Editing a minibinder against a RelE/ParE family toxin

The surface this binder covers is mostly helical: a hydrophobic strip of phenylalanine, methionine, leucine and alanine, bordered by acidic side chains and a short strand. It belongs to our target, a RelE/ParE family toxin from a type II toxin-antitoxin system of Eggerthellaceae. Every structure and binding outcome here is a computed prediction, untested by experiment.

The target sequence is: MAEIVFTEGFMADAAIVEREEKLDEILDTIALLEDAPEIGSAILPASIRRRYGSQVRKLVVRPFDIIYDYLPKDDVVVVLTLIHQRGAR

The starting minibinder, 65 residues long, is: NLPTFAELMKPYVKKIVRLYGEIQSGKLSEEEVEEHKKRIKELEEEWPIQKKILRALTAIEAALQ

Here is the predicted structure of the unmutated complex.
């Protein structure tokens, strides 16, 4: 099972989530990556790949995107940020 | 009876996220901000230990079954 690591950037960005139920949903969705680290979509804007890396993936928990990287050599998922979809162009 | 990864992860991450939210609110004194940052570092250090403990207990339970 993959190890999940949360960055300071994710923790700070996740503070925008107003409701505890939505934050729970986001964290539960992230927890799925422990067993299936490659389920996220690789379809991302070039600006996101330029900022966070060319191999990043996203999970969607409306209205948010969870941006993460999977490092297969270490079997580690790095959760990088949380982006509100209206701000992710 | 062993907690899942999600059950262990969520309380620590939620506490840290709330502390960041309070810092970002602009309502805290400089001293309160520093106390929150110290608390965040303590929680971040504690979380890796809890995760290792859970994985070890899960492996032991599987071996006994």
């Amino acid at each position: 099972m993959a190890e999940i690591v949360f960055t300071e950037g994710f923790m700070a960005d996740a503070a925008i989530v107003e409701r505890e139920e939505k934050l729970d949903e986001i964290l539960d969705t992230i927890a799925l990556l422990e067993d299936a680290p490659e389920i996220g979509s690789a379809i991302l804007p070039a600006s996101i790949r330029r900022r966070y890396g060319s191999q990043v993936r996203k999970l969607v928990v409306r209205p948010f995107d969870i941006i993460y990287d999977y490092l297969p050599k270490d079997d580690v998922v790095v959760v990088l940020t949380l982006i509100h979809q209206r701000g992710a162009r | 009876n062993l907690p899942t990864f999600a059950e262990l992860m969520k309380p620590y991450v939620k506490k840290i996220v709330r502390l960041y939210g309070e810092i970002q609110s602009g309502k805290l004194s400089e001293e309160e901000v520093e106390e929150h940052k110290k608390r965040i570092k303590e929680l971040e250090e504690e979380w890796p230990i809890q995760k290792k403990i859970l994985r070890a207990l899960t492996a032991i339970e599987a071996a006994l079954q």

The binder's first helix makes most of the starting interface. Its M9, V13, I16 and V17 lie along the hydrophobic strip, while its K10 and K14 form salt bridges with the acidic border. From the second helix, K51 and R55 reach the target's strand around E3. Each mutant is made from the best design so far, which we call the parent.

1. Will the target be bound less tightly after F5→L/E44→N? No, it is predicted to be bound more tightly. In the first helix, binder F5 rests against target I4 and E34, whereas the smaller leucine rests against A31 and E34. In the second helix, binder E44 has no lasting contact, and the asparagine just grazes target M11. Binder R55 also trades its packing against target E3 for a hydrogen bond to the backbone of M1. Leucine may fit better, or shedding a negative charge may suit this acidic target, but the edits cannot be judged separately. Both are carried forward.

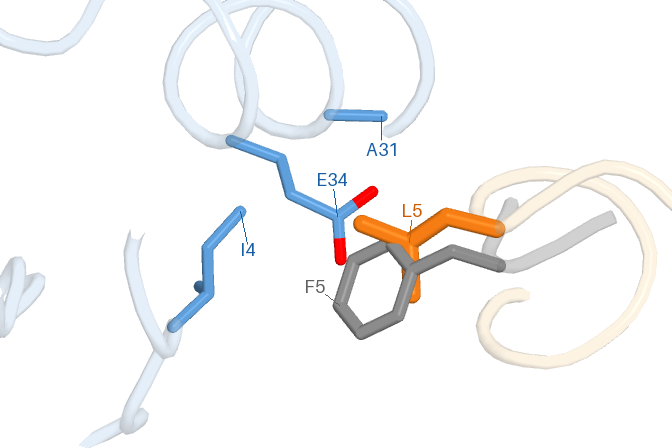
Binder edit F5→L, with the old side chain in gray, the new one in orange, and target I4, A31 and E34 in blue. Here and below, any dashes link polar atoms that lie close in one sampled model; the discussion ignores those that don't recur across predictions.

2. Should K14→A/N44→I be considered a gain-of-binding mutant? No, it is predicted to lose a great deal of binding. In the parent, K14 lays its long side chain against target E20, L23 and L27 and forms salt bridges with E20 and D24, while binder N44 only brushes target M11. The mutant cannot be placed reliably on the target, so we have no new contacts to read. Alanine has neither the reach nor the charge of lysine, which makes it the likelier cause, although the isoleucine may contribute. We keep the parent.

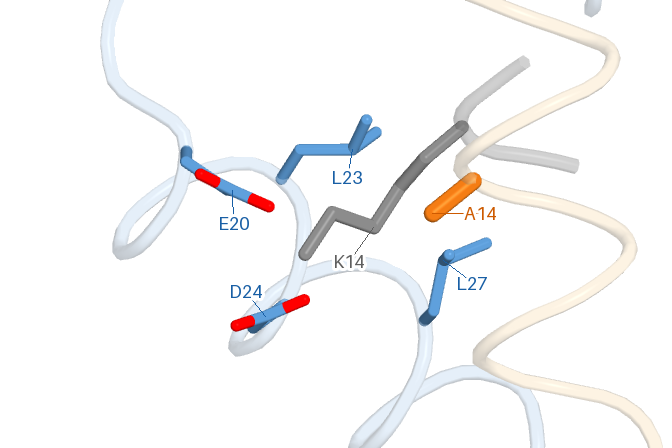
Binder edit K14→A, with target E20, L23, D24 and L27.

3. Does Y20→F help or hurt? It hurts predicted binding. Binder Y20, toward the end of the first helix, lies against target M11 and A12. Phenylalanine, the same ring without the hydroxyl, keeps those contacts and adds target E8. The losses are elsewhere: binder L5 leaves target A31, binder W47 leaves target F6, and binder R55 loses its hydrogen bond to target M1. These may account for the decline, but the local contacts do not explain it. The edit is dropped.

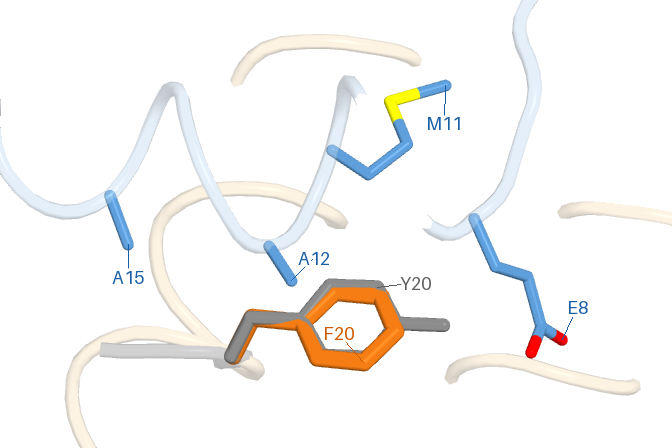
Binder edit Y20→F, with target E8, M11, A12 and A15.

4. Can you tell whether K14→G/R55→W damages the interface? Yes, binding is expected to suffer badly. The parent's K14 pairs with target E20 and D24, and its R55 pairs with target E3 and E34 while hydrogen bonding to the backbone of M1 and A2. No trustworthy bound arrangement emerges for the mutant. Both edits remove a positive charge facing acidic residues, and glycine also tends to weaken a helix. A second large setback involving K14 suggests that this lysine matters, though neither mutant changes it alone. The parent stands.

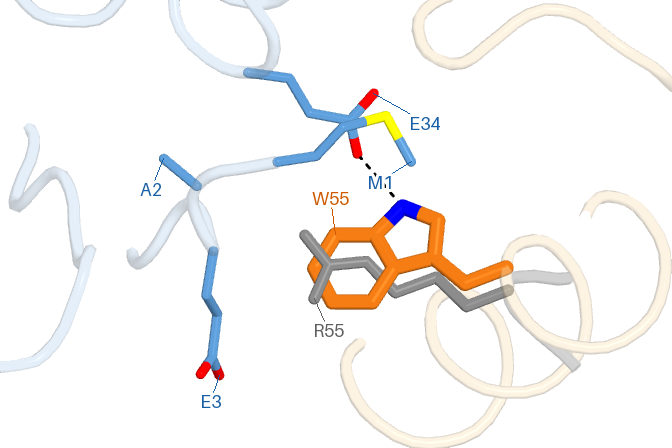
Binder edit R55→W, with target M1, A2, E3 and E34.

5. Will the target be held less tightly after P48→E? No, the prediction is for tighter binding. Binder P48, in the second helix, makes no stable contact, and the glutamate sits near target E3, where like charges should repel. Binder K51 gains a hydrogen bond to the backbone of target I4, while binder L5, W47 and R55 lose contacts with target A31, F6 and A2, respectively. These changes offer no clear explanation. Proline cannot donate a backbone hydrogen bond, so replacing it may let the helix settle differently against the target's strand. This mutant becomes the parent.

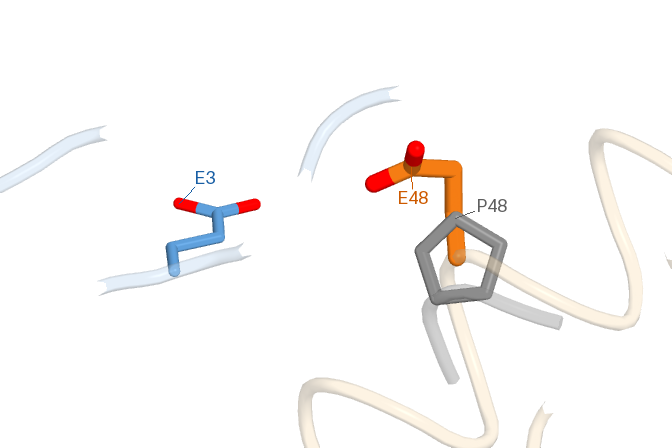
Binder edit P48→E, with target E3.

6. Does V13→W/G21→Y count as a gain-of-binding mutant? No, its modelled binding falls sharply. Binder V13 sits in the middle of the hydrophobic strip, against target F6, M11 and L27. Tryptophan keeps these neighbours and also reaches F10, A14, L23 and I26, while binder position 21 only skims target A15 as either glycine or tyrosine. Meanwhile binder M9, K14 and V17 lose their packing against target A31, L23 and M11, respectively. The bulky indole plausibly gains its contacts at the expense of the rest of the helix, though the tyrosine may share the blame. Neither edit is kept.

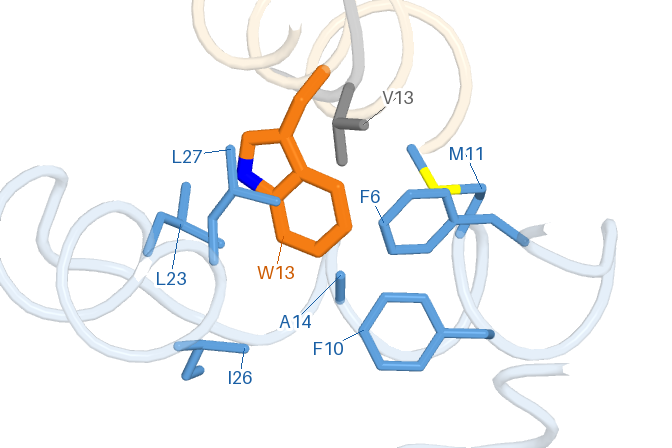
Binder edit V13→W, with target F6, F10, M11, A14, L23, I26 and L27.

7. Does E48→V/R55→G help or hurt? By the prediction, it hurts. In the parent, E48 lies near the like charge of target E3, and R55 now makes only glancing contact with that residue. Neither replacement has a steady contact with the target, and so little is lost that the contacts hardly explain the result. Valine and glycine both favor helices less than the residues they replace, so a less stable second helix is one possibility. We stay with the parent.

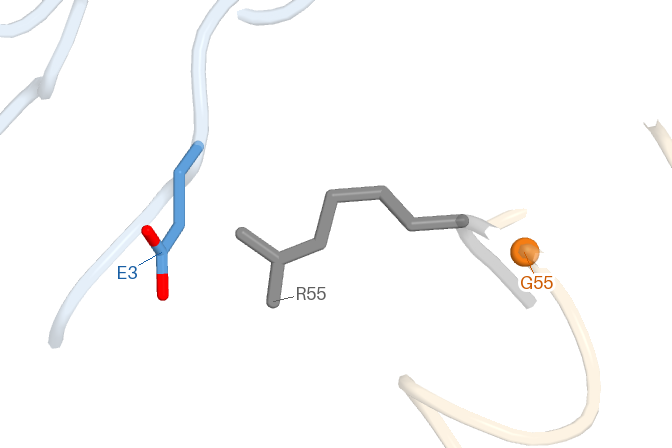
Binder edit R55→G, with target E3.

8. Would you say that V13→F damages the interface? Yes, predicted binding suffers. The phenylalanine retains valine's contacts with target F6, M11 and L27 and adds F10, but binder K14 comes away from target L23, as it does in the tryptophan mutant. This time the edit at position 13 stands alone. We can infer that valine already fills the available space well, and that an aromatic ring disturbs the neighbouring packing even though it touches more of the target. Valine stays.

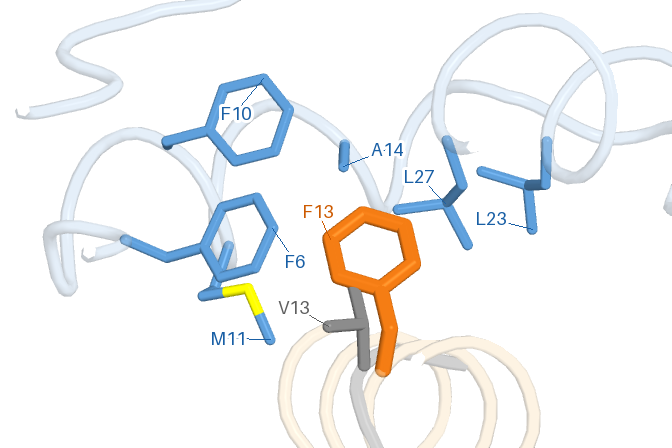
Binder edit V13→F, with target F6, F10, M11, A14, L23 and L27.

9. Will the target be bound less tightly after Q24→L? No, it is predicted to be bound about equally tightly. Binder Q24, at the end of the first helix, hydrogen bonds to the backbone of target A12. Leucine cannot make that bond and instead nestles against the same alanine. A small hydrophobic contact seems to be a fair exchange for a polar one at this edge. With no improvement, the parent is retained.

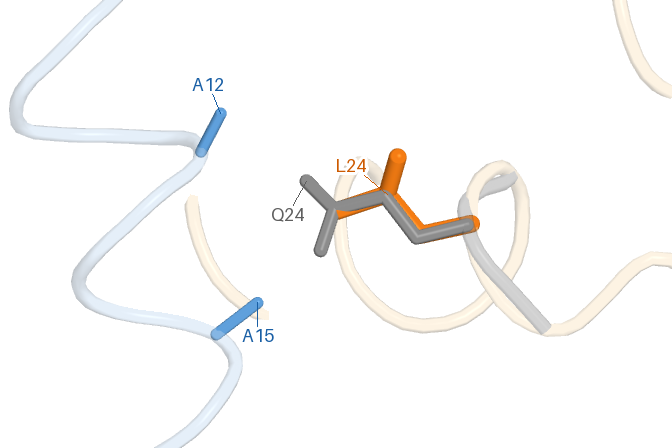
Binder edit Q24→L, with target A12 and A15.

10. Should we consider Y20→Q a gain-of-binding mutant? No, its computed effect is about neutral. In this parent the tyrosine lies against target E8, M11 and A12, whereas glutamine keeps only A12. Since giving up the ring costs so little, its packing appears to be dispensable in this setting. The edit is not carried forward.

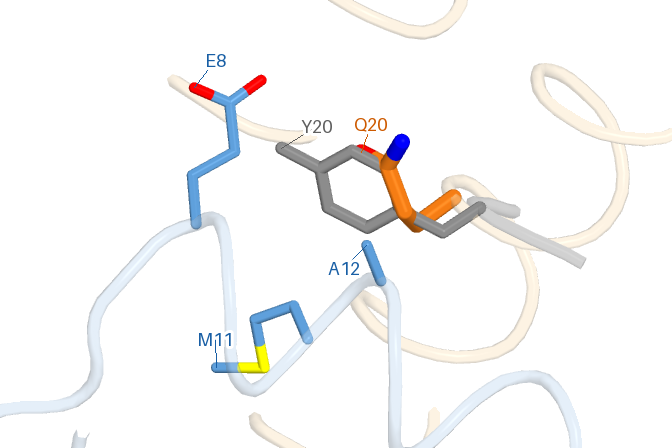
Binder edit Y20→Q, with target E8, M11 and A12.

11. Does L5→E/G21→L help or hurt? Neither, as predicted binding stays about level. Binder L5 lies against target I4 and E34, while the glutamate scarcely reaches E34. Farther along the helix, leucine at position 21 turns glycine's faint contact with target A15 into full packing. Binder A6 gains contact with target A31 and a hydrogen bond from its backbone to target E34, and binder W47 returns to target F6. Against that, binder V17 leaves target A15 and binder K51 loses its bond to target I4. The gains and losses may simply cancel, and the parent remains.

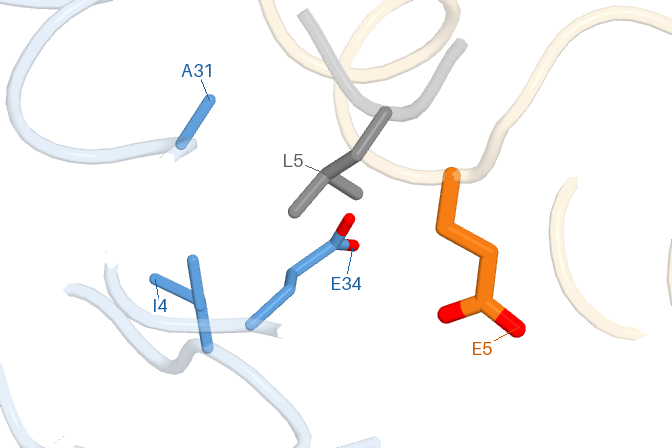
Binder edit L5→E, with target I4, A31 and E34.

12. Can you tell whether Y20→E harms the interface? No harm is predicted, and binding likely holds. The glutamate still lies against target M11 and A12, but puts a negative charge near target E8, which the tyrosine ring touches in the parent. Binder K14 also loses its packing against target L23. Perhaps the repulsion is tolerated because water can screen charges at the rim of an interface. The parent is unchanged.

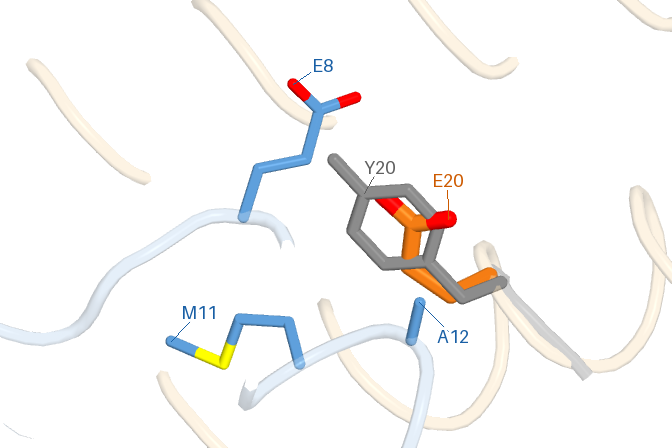
Binder edit Y20→E, with target E8, M11 and A12.

13. Will the binder hold the target less tightly after P11→Y? No, it is modelled to hold it more tightly. Neither proline nor tyrosine at this position in the first helix makes a lasting contact with the target. The adjacent binder K10 gains packing against target D28, and binder W47 against target F6, while binder L5 leaves target I4 and E34 and binder K51 loses its bond to I4. The benefit therefore looks indirect: removing a proline may give a more regular helix just where K10, V13 and K14 face the target. This mutant is the new parent.

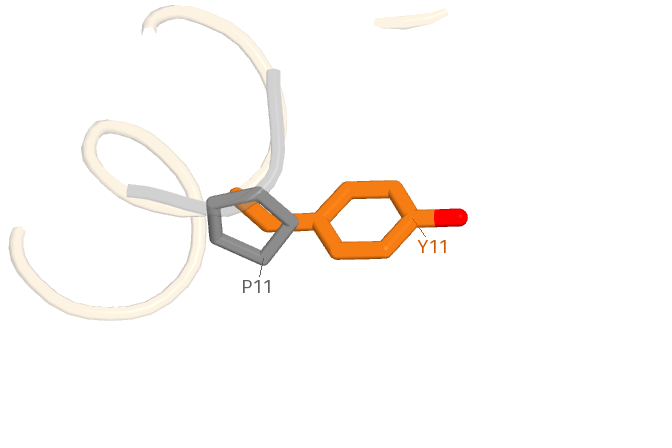
Binder edit P11→Y, with no target residue close enough to be drawn.

14. Is E61→A a gain-of-binding mutant? No, it is predicted to be neutral. Binder position 61 lies near the end of the second helix, and neither glutamate nor alanine engages the target from there. Removing a negative charge this far from the interface apparently does little, even against an acidic surface. We continue with the same parent.

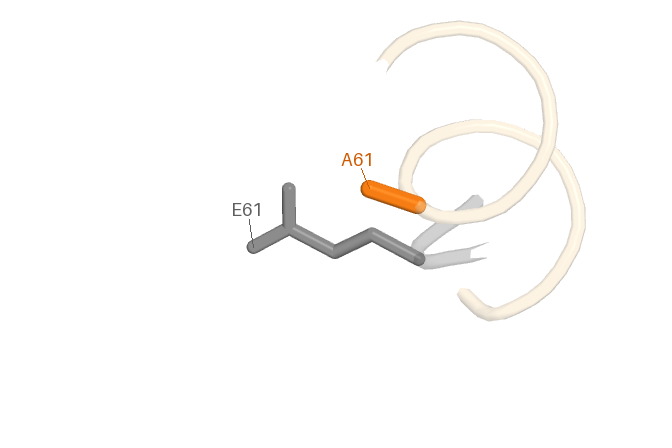
Binder edit E61→A, with no target residue near enough to appear.

15. Does V17→F/Q24→I help or hurt? It hurts predicted binding severely. Binder V17 fits against target M11, A14 and A15, whereas phenylalanine gives up A15 and extends to F10, L23 and L27. Isoleucine at binder position 24 still touches target A12 but lacks glutamine's hydrogen bond, and binder K10 loses its salt bridge with target D24. Because leucine is tolerated at position 24, crowding by the ring at 17 is the likelier cause, although this pair cannot prove it. Both edits are discarded.

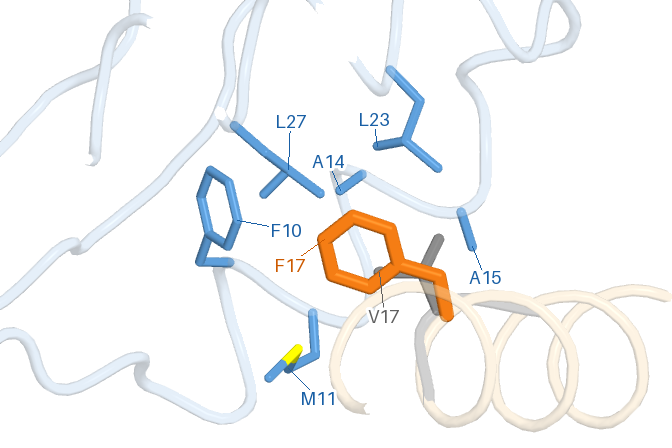
Binder edit V17→F, with target F10, M11, A14, A15, L23 and L27.

16. Would you say that Y20→F damages the interface of the present parent? No, binding is expected to hold. Here the tyrosine hydrogen bonds to target E8 and lies against M11 and A12. Phenylalanine loses the bond but packs against E8, M11 and A12 alike. The same edit does worse in mutant 3, where distant contacts are lost with it, so its effect seems to depend on the rest of the binder. The parent keeps its tyrosine.

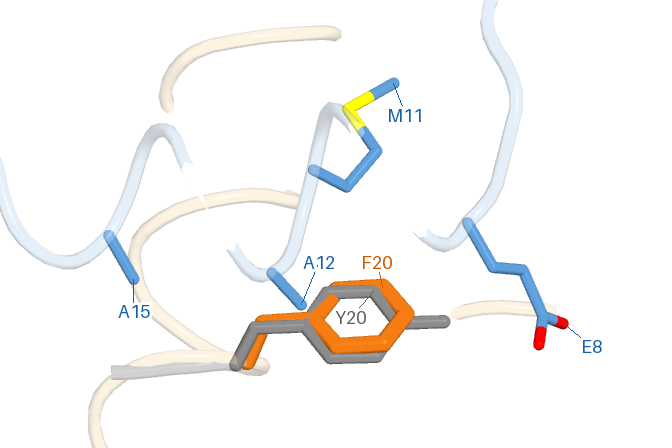
Binder edit Y20→F, shown beside target E8, M11, A12 and A15.

17. Will the target be bound less tightly after Y20→K? No, predicted binding is about the same. Lysine replaces the hydrogen bond to target E8 with a salt bridge and keeps M11, though not A12. Binder L5 and M9 gain packing against target E34 and I30, respectively, and binder R18 hydrogen bonds to the backbone of the target's V17. However, binder K10 loses its salt bridge with target D24 and its packing against D28, and binder V13 leaves target L27. Gains at the edge may be offset by losses at the centre, and the edit is not adopted.

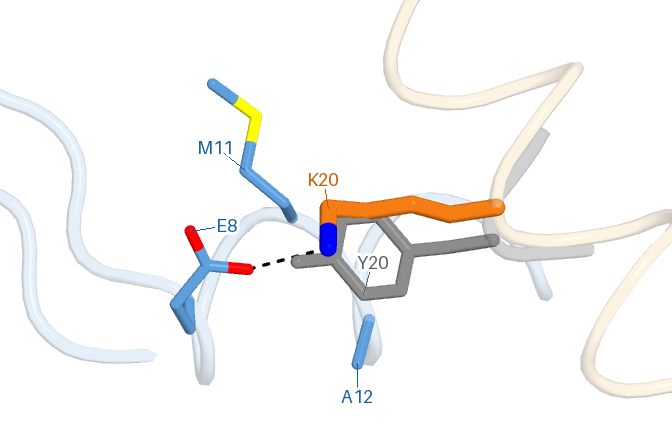
Binder edit Y20→K, with target E8, M11 and A12.

The best design overall is mutant 13, which carries F5→L/P11→Y/E44→N/P48→E. It is predicted to bind far better than the starting design, and its interface is modelled with confidence.

Its sequence is: NLPTLAELMKYYVKKIVRLYGEIQSGKLSEEEVEEHKKRIKELNEEWEIQKKILRALTAIEAALQ

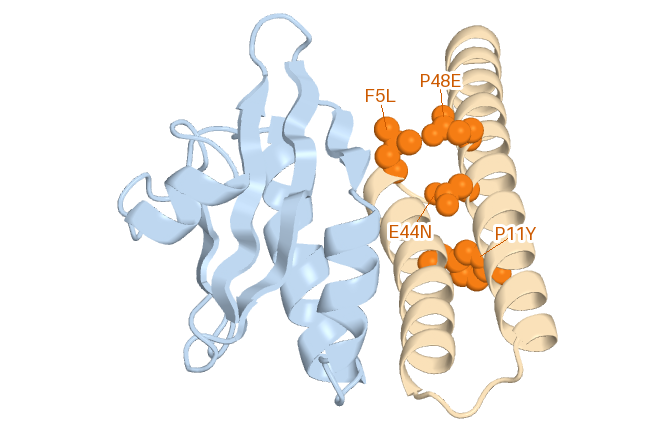
The whole final complex, with the target in pale blue, the binder in pale orange, and the side chains that differ from the start as orange spheres.

So what does this target want from a binder? The predictions favor a helix that lays aliphatic side chains along the hydrophobic strip. Binder M9, V13, I16 and V17 together cover target F6, M11, A14, A15, L27 and A31, with W47 from the second helix also resting on F6. Beside them, the favored design has long, positively charged side chains: K10 for target D24 and D28, and K14 for target E20 and D24. At the rim, binder Y20 and Q24 supply hydrogen bonds, but the predictions are permissive there. Position 24 accepts leucine, and position 20 accepts glutamine, glutamate, lysine and, depending on the parent, phenylalanine.

The predictions also favor replacing the prolines at binder positions 11 and 48, perhaps for the sake of helix shape, and they favor L5 and N44 as a pair. They argue against an aromatic ring at position 13 and, on the evidence of paired edits only, against a ring at 17, the loss of lysine at 14, and giving up E48 and R55 together. At the centre of this site they prefer compact valines, even though larger side chains touch more of the target.